# Edits to an antibody Fv modelled against HypA

The starting design, an antibody Fv, lay across a helix, strands and a loop of the hydrogenase nickel incorporation protein HypA (Terrabacteria group). All structures and effects on binding were computational predictions, not measurements.

Target: MHEAGLARDLISKAEDLAIADGARRVTAVTVRIGALANVTGEHLREHFAEEAKGTLAEGAVVEVVQGPDGEGALSDPYSMDLLLVGIEVEEGG

Starting design: VH: QVQLQQSGAELVKPGASVKISCKASGYTFTYFYMNWVKQRPGKGLEWIGQINPENGETNYNGKFKGKATLTADKSSSTAYMQFSSLTSEDSAVYFCARSNLFIFIYFHYWGQGTTLTVSS VL: DIQMTQTTSSLSASLGDRVSISCRASQDIFGFLNWYQQKPDGTVKLLIHYTSHLRSGVPSRFSGSGFGTDYSLTITNLEQEDIATYFCQQALYSPWTFGAGTKLEIK

A model of the two together, with the target as the first chain:
């Protein structure tokens, strides 16, 4: 499933960075979705919630930002992409 | 706790070289870019360049190519910026700043700054 | 290179006020815009990444907005600790460029 694979990739990146920071868990990720990426924020959140179970990202808030649509999508260099543009973590201990 | 500790202030003569250090602690040094930023009095901030400590790859602002050299030592978790042929234009506060390996870059943690004074 | 313009170099306001600091890019940067705070002692911290997303630990009275070339940082209910210089920075294309800063003073 396309969205499930995307969610797993985001979680893997977020976990790697959280571990590198010695963090206890991932509390939020911010994802930018290009208008032509064929992914909705609702579906991404659903798959993220499921795929995050048992990981450091379980329960993390998925903040979604939409890239420009219409003519703006044609000029957006990332209109076909799903980008991780932020991560928040909770320190260990 | 992530901390970037920079070396102390430097007072040098024109034409000299200087090497400023930034020691990282509280995280895995090789998982993040280390960046350097210049701030002249009354001026904004200028990005100098970045280094990937894992493989030593650098990317420089063209304004600083040939002026600054970035290196990193994995074993001591320390990044370095070396200047050569210093002039009074190089007098500034210099920051190291950590960024993620994402396409989207933000400078999450900053060192305390190192003041460089070039004076004859 | 993408130029970032903060036309207001300094701003004076009262405790409890609402202020907005403007930042303009020389081209569309598609929301790839960060904000930083530099305290009077020289320390710098990230406030906001990607237009509007607060770094953990930043008070909710800070907010960011904008699109295209025009962005702003808004601070509500100003407190004494907000005395600082605020810089925007574009993150679309290297070299990463900053605005000249807006110094906020509380009168």
């Amino acid at each position: 499933m396309h969205e499930a694979g995307l969610a797993r990739d985001l979680i893997s990146k977020a976990e790697d960075l959280a571990i590198a920071d010695g963090a206890r868990r991932v509390t939020a990720v911010t994802v930018r979705i290009g208008a032509l990426a064929n992914v909705t924020g609702e579906h991404l959140r659903e798959h993220f919630a499921e795929e995050a179970k048992g990981t450091l990202a379980e329960g993390a808030v998925v903040e979604v930002v939409q890239g420009p649509d219409g003519e703006g999508a044609l000029s957006d260099p990332y209109s076909m992409d799903l980008l991780l543009v932020g991560i928040e973590v909770e320190e260990g201990g | 706790q992530v901390q970037l500790q920079q070396s102390g202030a430097e007072l040098v003569k024109p034409g000299a070289s200087v090497k400023i250090s930034c020691k990282a602690s509280g995280y895995t040094f090789t998982y993040f870019y280390m960046n350097w930023v210049k701030q002249r009095p009354g001026k904004g901030l200028e990005w100098i360049g970045q280094i990937n400590p894992e493989n030593g790859e650098t990317n420089y602002n063209g304004k600083f190519k040939g002026k600054a050299t970035l290196t990193a030592d994995k074993s001591s978790s320390t990044a370095y910026m070396q200047f050569s042929s210093l002039t009074s234009e190089d007098s500034a506060v210099y920051f190291c700043a950590r960024s993620n390996l994402f396409i989207f870059i933000y400078f999450h943690y900053w060192g305390q700054g190192t003041t460089l004074t070039v004076s004859s | 290179d993408i130029q970032m313009t903060q036309t207001t170099s300094s701003l004076s306001a009262s405790l409890g006020d609402r202020v907005s600091i403007s930042c303009r890019a020389s081209q569309d940067i598609f929301g790839f815009l960060n904000w930083y705070q530099q305290k009077p002692d020289g320390t710098v911290k990230l406030l906001i990444h990607y237009t509007s997303h607060l770094r953990s630990g930043v008070p909710s009275r800070f907010s960011g907005s904008g699109f295209g070339t025009d962005y702003s940082l808004t601070i509500t209910n100003l407190e004494q600790e907000d005395i600082a210089t605020y810089f925007c920075q574009q993150a679309l294309y290297s070299p990463w460029t900053f605005g000249a800063g807006t110094k906020l003073e509380i009168k």

Numbering is sequential along each chain, and binder residues are marked VH or VL. CDR-H1 faced the target helix at L17 and A20, CDR-H3 and CDR-L2 covered the strand around V85, and CDR-L1 met the S75–Y78 segment. Each design was built on the best so far, called the reference.

## VH F to M at position 104; VL Y to W at position 50

This design scored below the reference. VH M104 still contacted target V85. VL W50 kept the nonpolar contacts of tyrosine but lost its hydrogen bond to target R32, a possible cause.

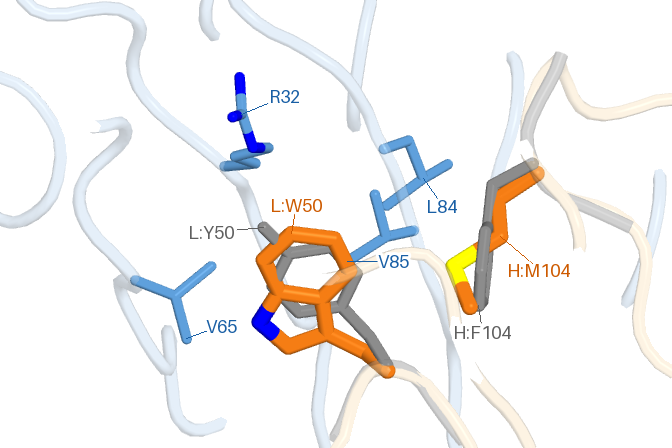
VL Y50W and VH F104M near target R32, V65, L84 and V85, with old side chains gray, new ones orange and the target blue. Throughout, dashed lines are the polar contacts of just the one model drawn; some don't hold up in repeat predictions, and the text doesn't count them.

## VL Y to E at position 50; VL H to N at position 53

These CDR-L2 edits were predicted to weaken binding greatly. Despite its complementary charge, VL E50 lost contact with target R32, while VL N53 left target V65. Replacing both rings with polar groups probably covered this part of the sheet poorly.

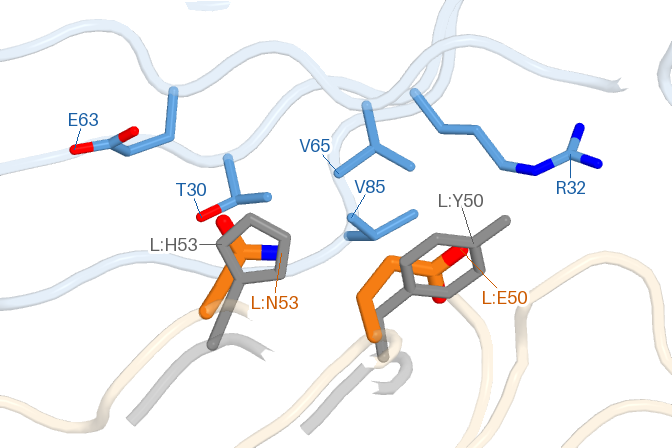
VL Y50E and H53N with target T30, R32, E63, V65 and V85.

## VL F to Q at position 32; VL H to P at position 49

The calculation strongly disfavored this pair, and no reliable binding mode emerged. VL F32 had rested against target R32, Y78 and L83, and framework residue VL H49 had hydrogen-bonded to the target V85 backbone. Glutamine lacks the aromatic face, and proline cannot donate a hydrogen bond.

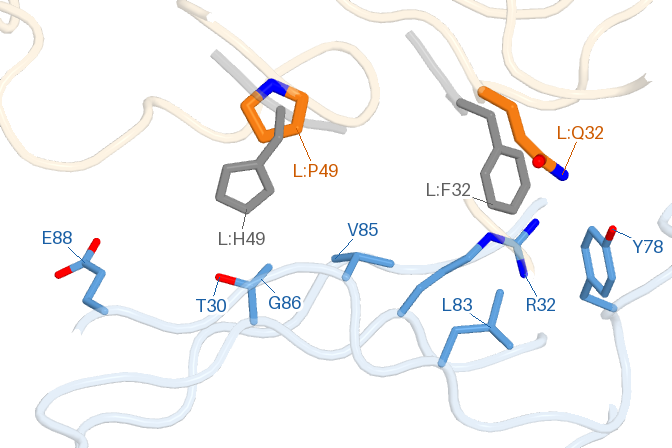
VL F32Q and H49P with target R32, Y78, L83 and V85.

## VH Y to L at position 106; VL S to N at position 56

This design underperformed in silico. VH Y106 had lain against target G86 and hydrogen-bonded to the I87 backbone, whereas the shorter leucine made no lasting contact. VL N56 preserved its backbone bond to target E88, making the VH edit the likelier cause.

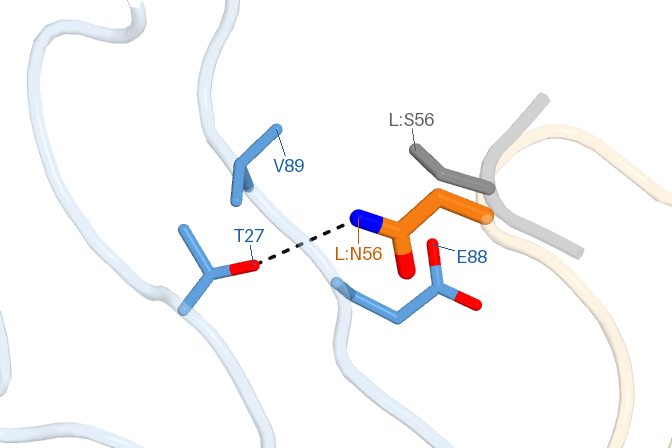
VL S56N with target T27, E88 and V89.

## VL F to I at position 30; VL S to K at position 56

Together, these edits were predicted to be neutral. VL I30 retained target D76 but exchanged S75 and P77 for P68. VL K56 traded the bond with target E88 for one to the V89 backbone. The new contacts may have offset the losses.

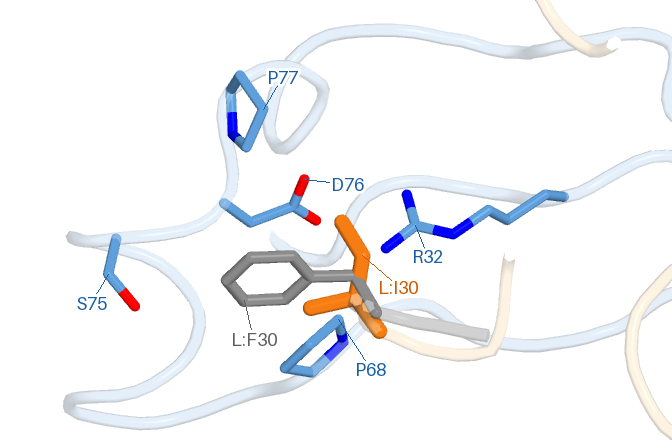
VL F30I with target P68, S75, D76 and P77.

## VH R to N at position 98

The edit was predicted to be deleterious. VH R98 had formed a salt bridge with target D21, and the short, uncharged asparagine found no steady partner. VH F102 also lost target I87. Charge and reach probably both mattered.

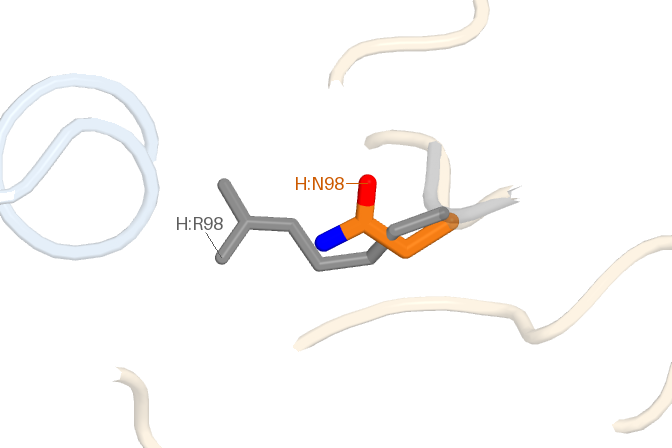
VH R98N, with the old binder laid onto the new pose and no target residue near enough to draw.

## VL F to E at position 30

This design scored far below the reference and could not be placed with confidence. Glutamate removed the ring lying along target S75, D76 and P77, and its charge may have been repelled by D76.

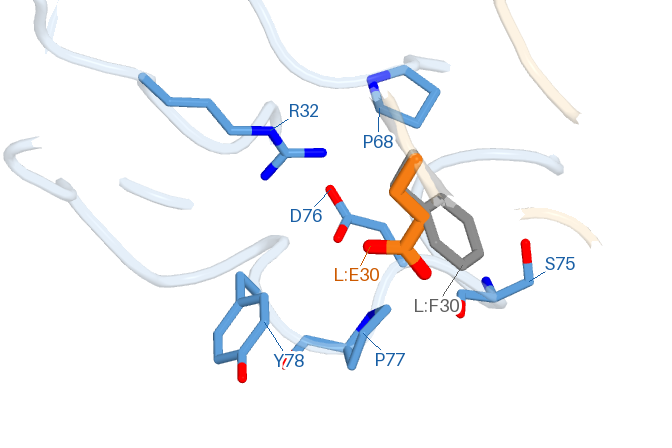
VL F30E, laid onto the reference pose, with target S75, D76, P77 and Y78.

## VH Y to W at position 31; VL Y to R at position 50

The pair was predicted to be strongly deleterious, leaving the pose uncertain. VH Y31 had contacted target A20, and VL Y50 had engaged target R32, V65 and V85. Arginine may have been repelled by R32, although the bulkier tryptophan could also have contributed.

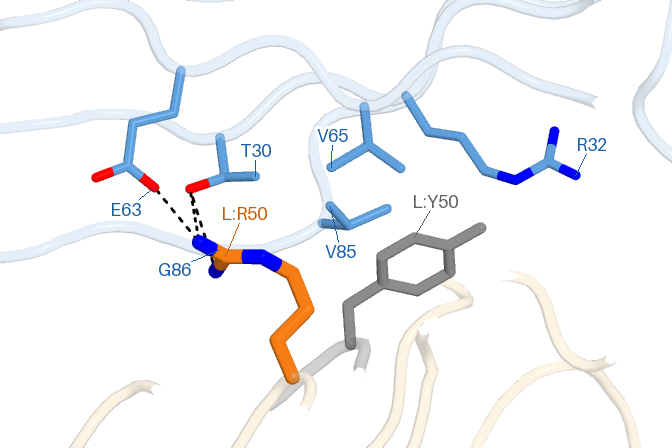
VL Y50R with target R32, E63, V65 and V85.

## VH Y to N at position 31; VL H to F at position 53

This design outperformed the reference in silico and replaced it. VH N31 still met target A20. VL F53 kept target T30 and V65 and also reached E63, suggesting that a larger, nonpolar ring covered the sheet better. Elsewhere, VH Y109 gained a hydrogen bond to target E91.

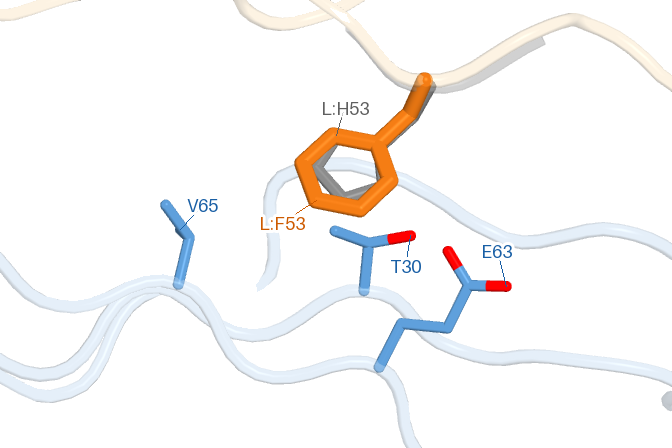
VL H53F with target T30, E63 and V65.

## VL F to V at position 32; VL L to I at position 54

These edits were predicted to weaken binding substantially. VL position 54 only grazed target E88 before and after, but VL V32 lost target R32, Y78 and L83. Valine was probably too small to replace the ring.

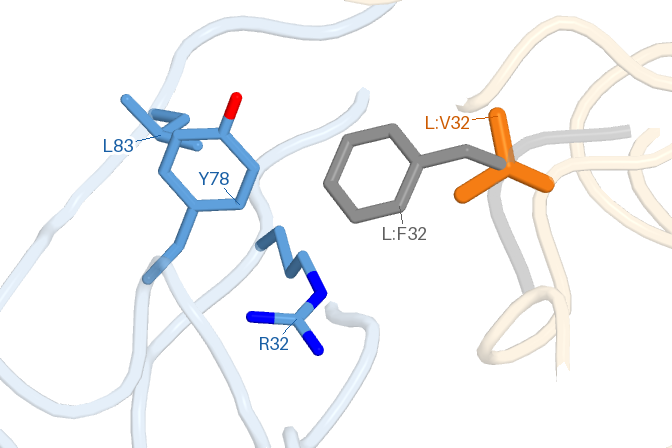
VL F32V with target R32, Y78 and L83.

## VH Y to A at position 106; VL F to V at position 53

The calculation disfavored this design. VH A106 no longer reached target G86 or I87, and VL V53 retained only target T30. Either smaller side chain could have accounted for the decline.

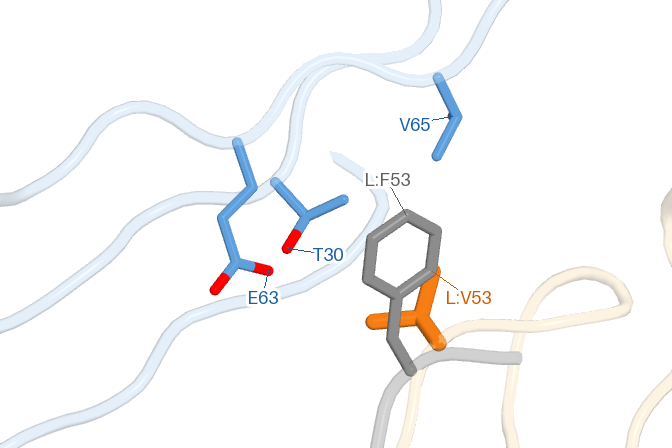
VL F53V with target T30, E63 and V65.

## VH Y to R at position 106; VL S to A at position 56

This combination underperformed by a wide margin. VH R106 merely brushed target V85–I87, while VL A56 kept its backbone bond to target E88. Length alone apparently could not replace the ring and hydroxyl of tyrosine.

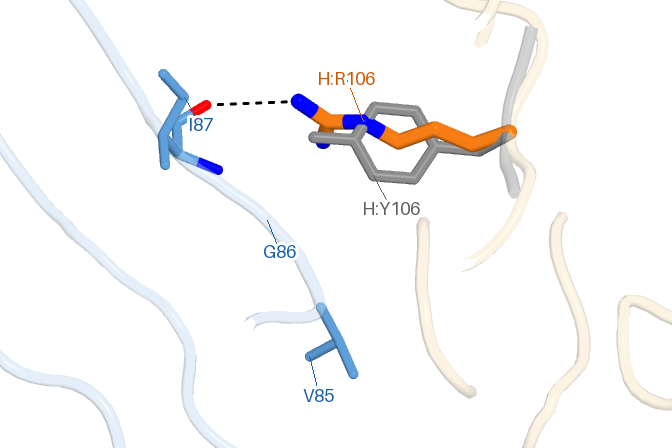
VH Y106R with target V85, G86 and I87.

## VH N to Y at position 100; VL R to H at position 55

The pair was predicted to strengthen binding, and this design became the reference. Both original residues had made only marginal contact. VH Y100 lay against target L17 and I87, plausibly burying nonpolar surface between helix and strand. VL H55 hydrogen-bonded to target E88, which also gained bonds from VL H49 and S56. Neither edit was tested alone.

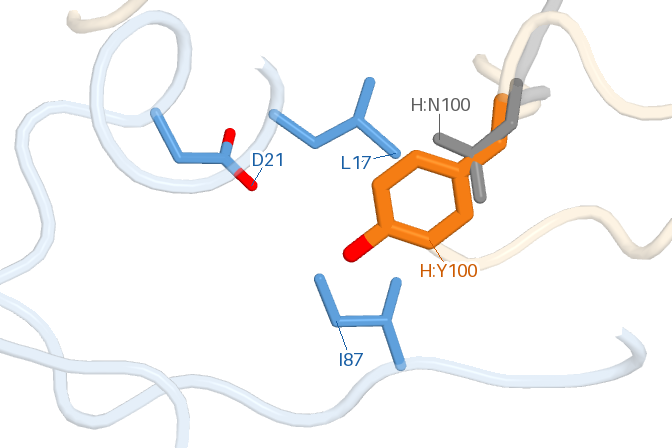
VH N100Y with target L17, D21 and I87.

## VH N to Y at position 31

Restoring this tyrosine was predicted to be beneficial and was carried forward. Both side chains contacted target A20, and VH I103 gained target L83, so the contacts offered little direct explanation. The result suggested that the earlier paired gain had come from VL F53.

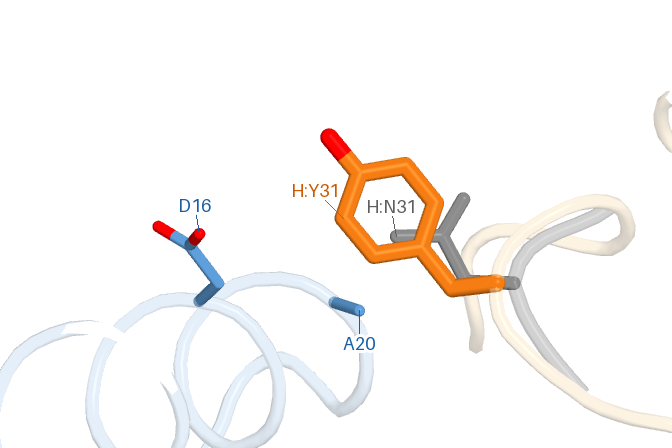
VH N31Y with target D16 and A20.

## VH F to V at position 102; VL F to L at position 30

This design scored well below the reference. VH F102 had spanned target K13, L17, L84, G86 and I87, whereas valine only skimmed L17. VL L30 kept just target P77. Because isoleucine had been tolerated at VL position 30 in another pair, the VH edit was the likelier cause.

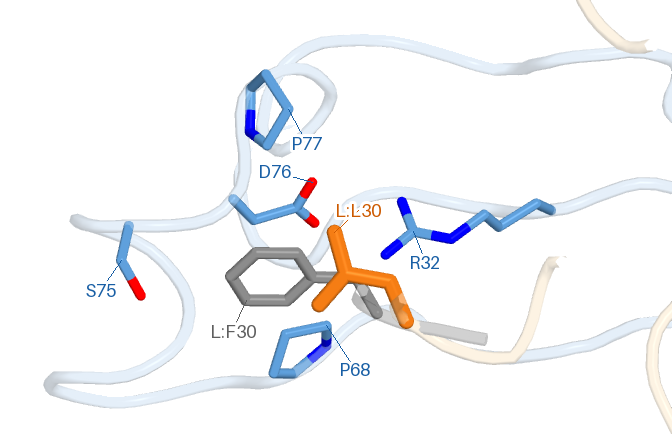
VL F30L with target S75, D76 and P77.

## Final design

The best design scored far above the start and had a confidently predicted interface. It carried VH N to Y at position 100, VL H to F at position 53 and VL R to H at position 55.

Final design: VH: QVQLQQSGAELVKPGASVKISCKASGYTFTYFYMNWVKQRPGKGLEWIGQINPENGETNYNGKFKGKATLTADKSSSTAYMQFSSLTSEDSAVYFCARSYLFIFIYFHYWGQGTTLTVSS VL: DIQMTQTTSSLSASLGDRVSISCRASQDIFGFLNWYQQKPDGTVKLLIHYTSFLHSGVPSRFSGSGFGTDYSLTITNLEQEDIATYFCQQALYSPWTFGAGTKLEIK

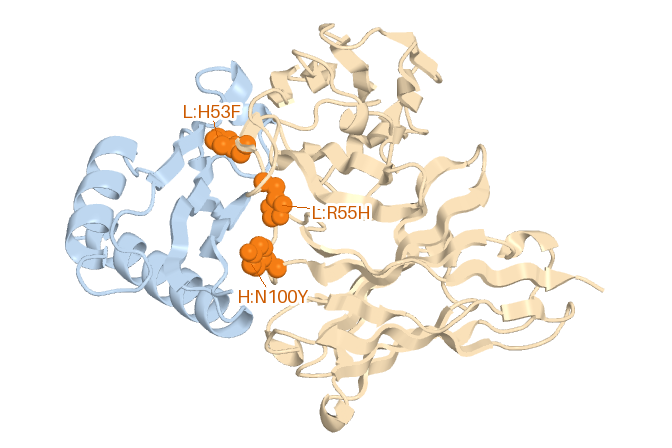
The final complex, with the target pale blue, the binder pale orange and side chains differing from the start as orange spheres.

## What the predictions favored

The calculations favored aromatic coverage of the target's nonpolar surface: VH Y100 and F102 between L17 and I87, VH Y106 over G86, VL F32 beside Y78 and L83, and VL Y50 and F53 around V65. Tyrosine suited sites that also offered a hydrogen bond, namely target R32 and the I87 backbone. VH position 31 also preferred tyrosine to asparagine.

The favored polar partners were VH R98 for target D21 and VL H49, H55 and S56 around E88. Designs that shrank the central rings, or put a charge at VL positions 30 or 50 or VH position 106, were disfavored, although most of that evidence came from paired edits.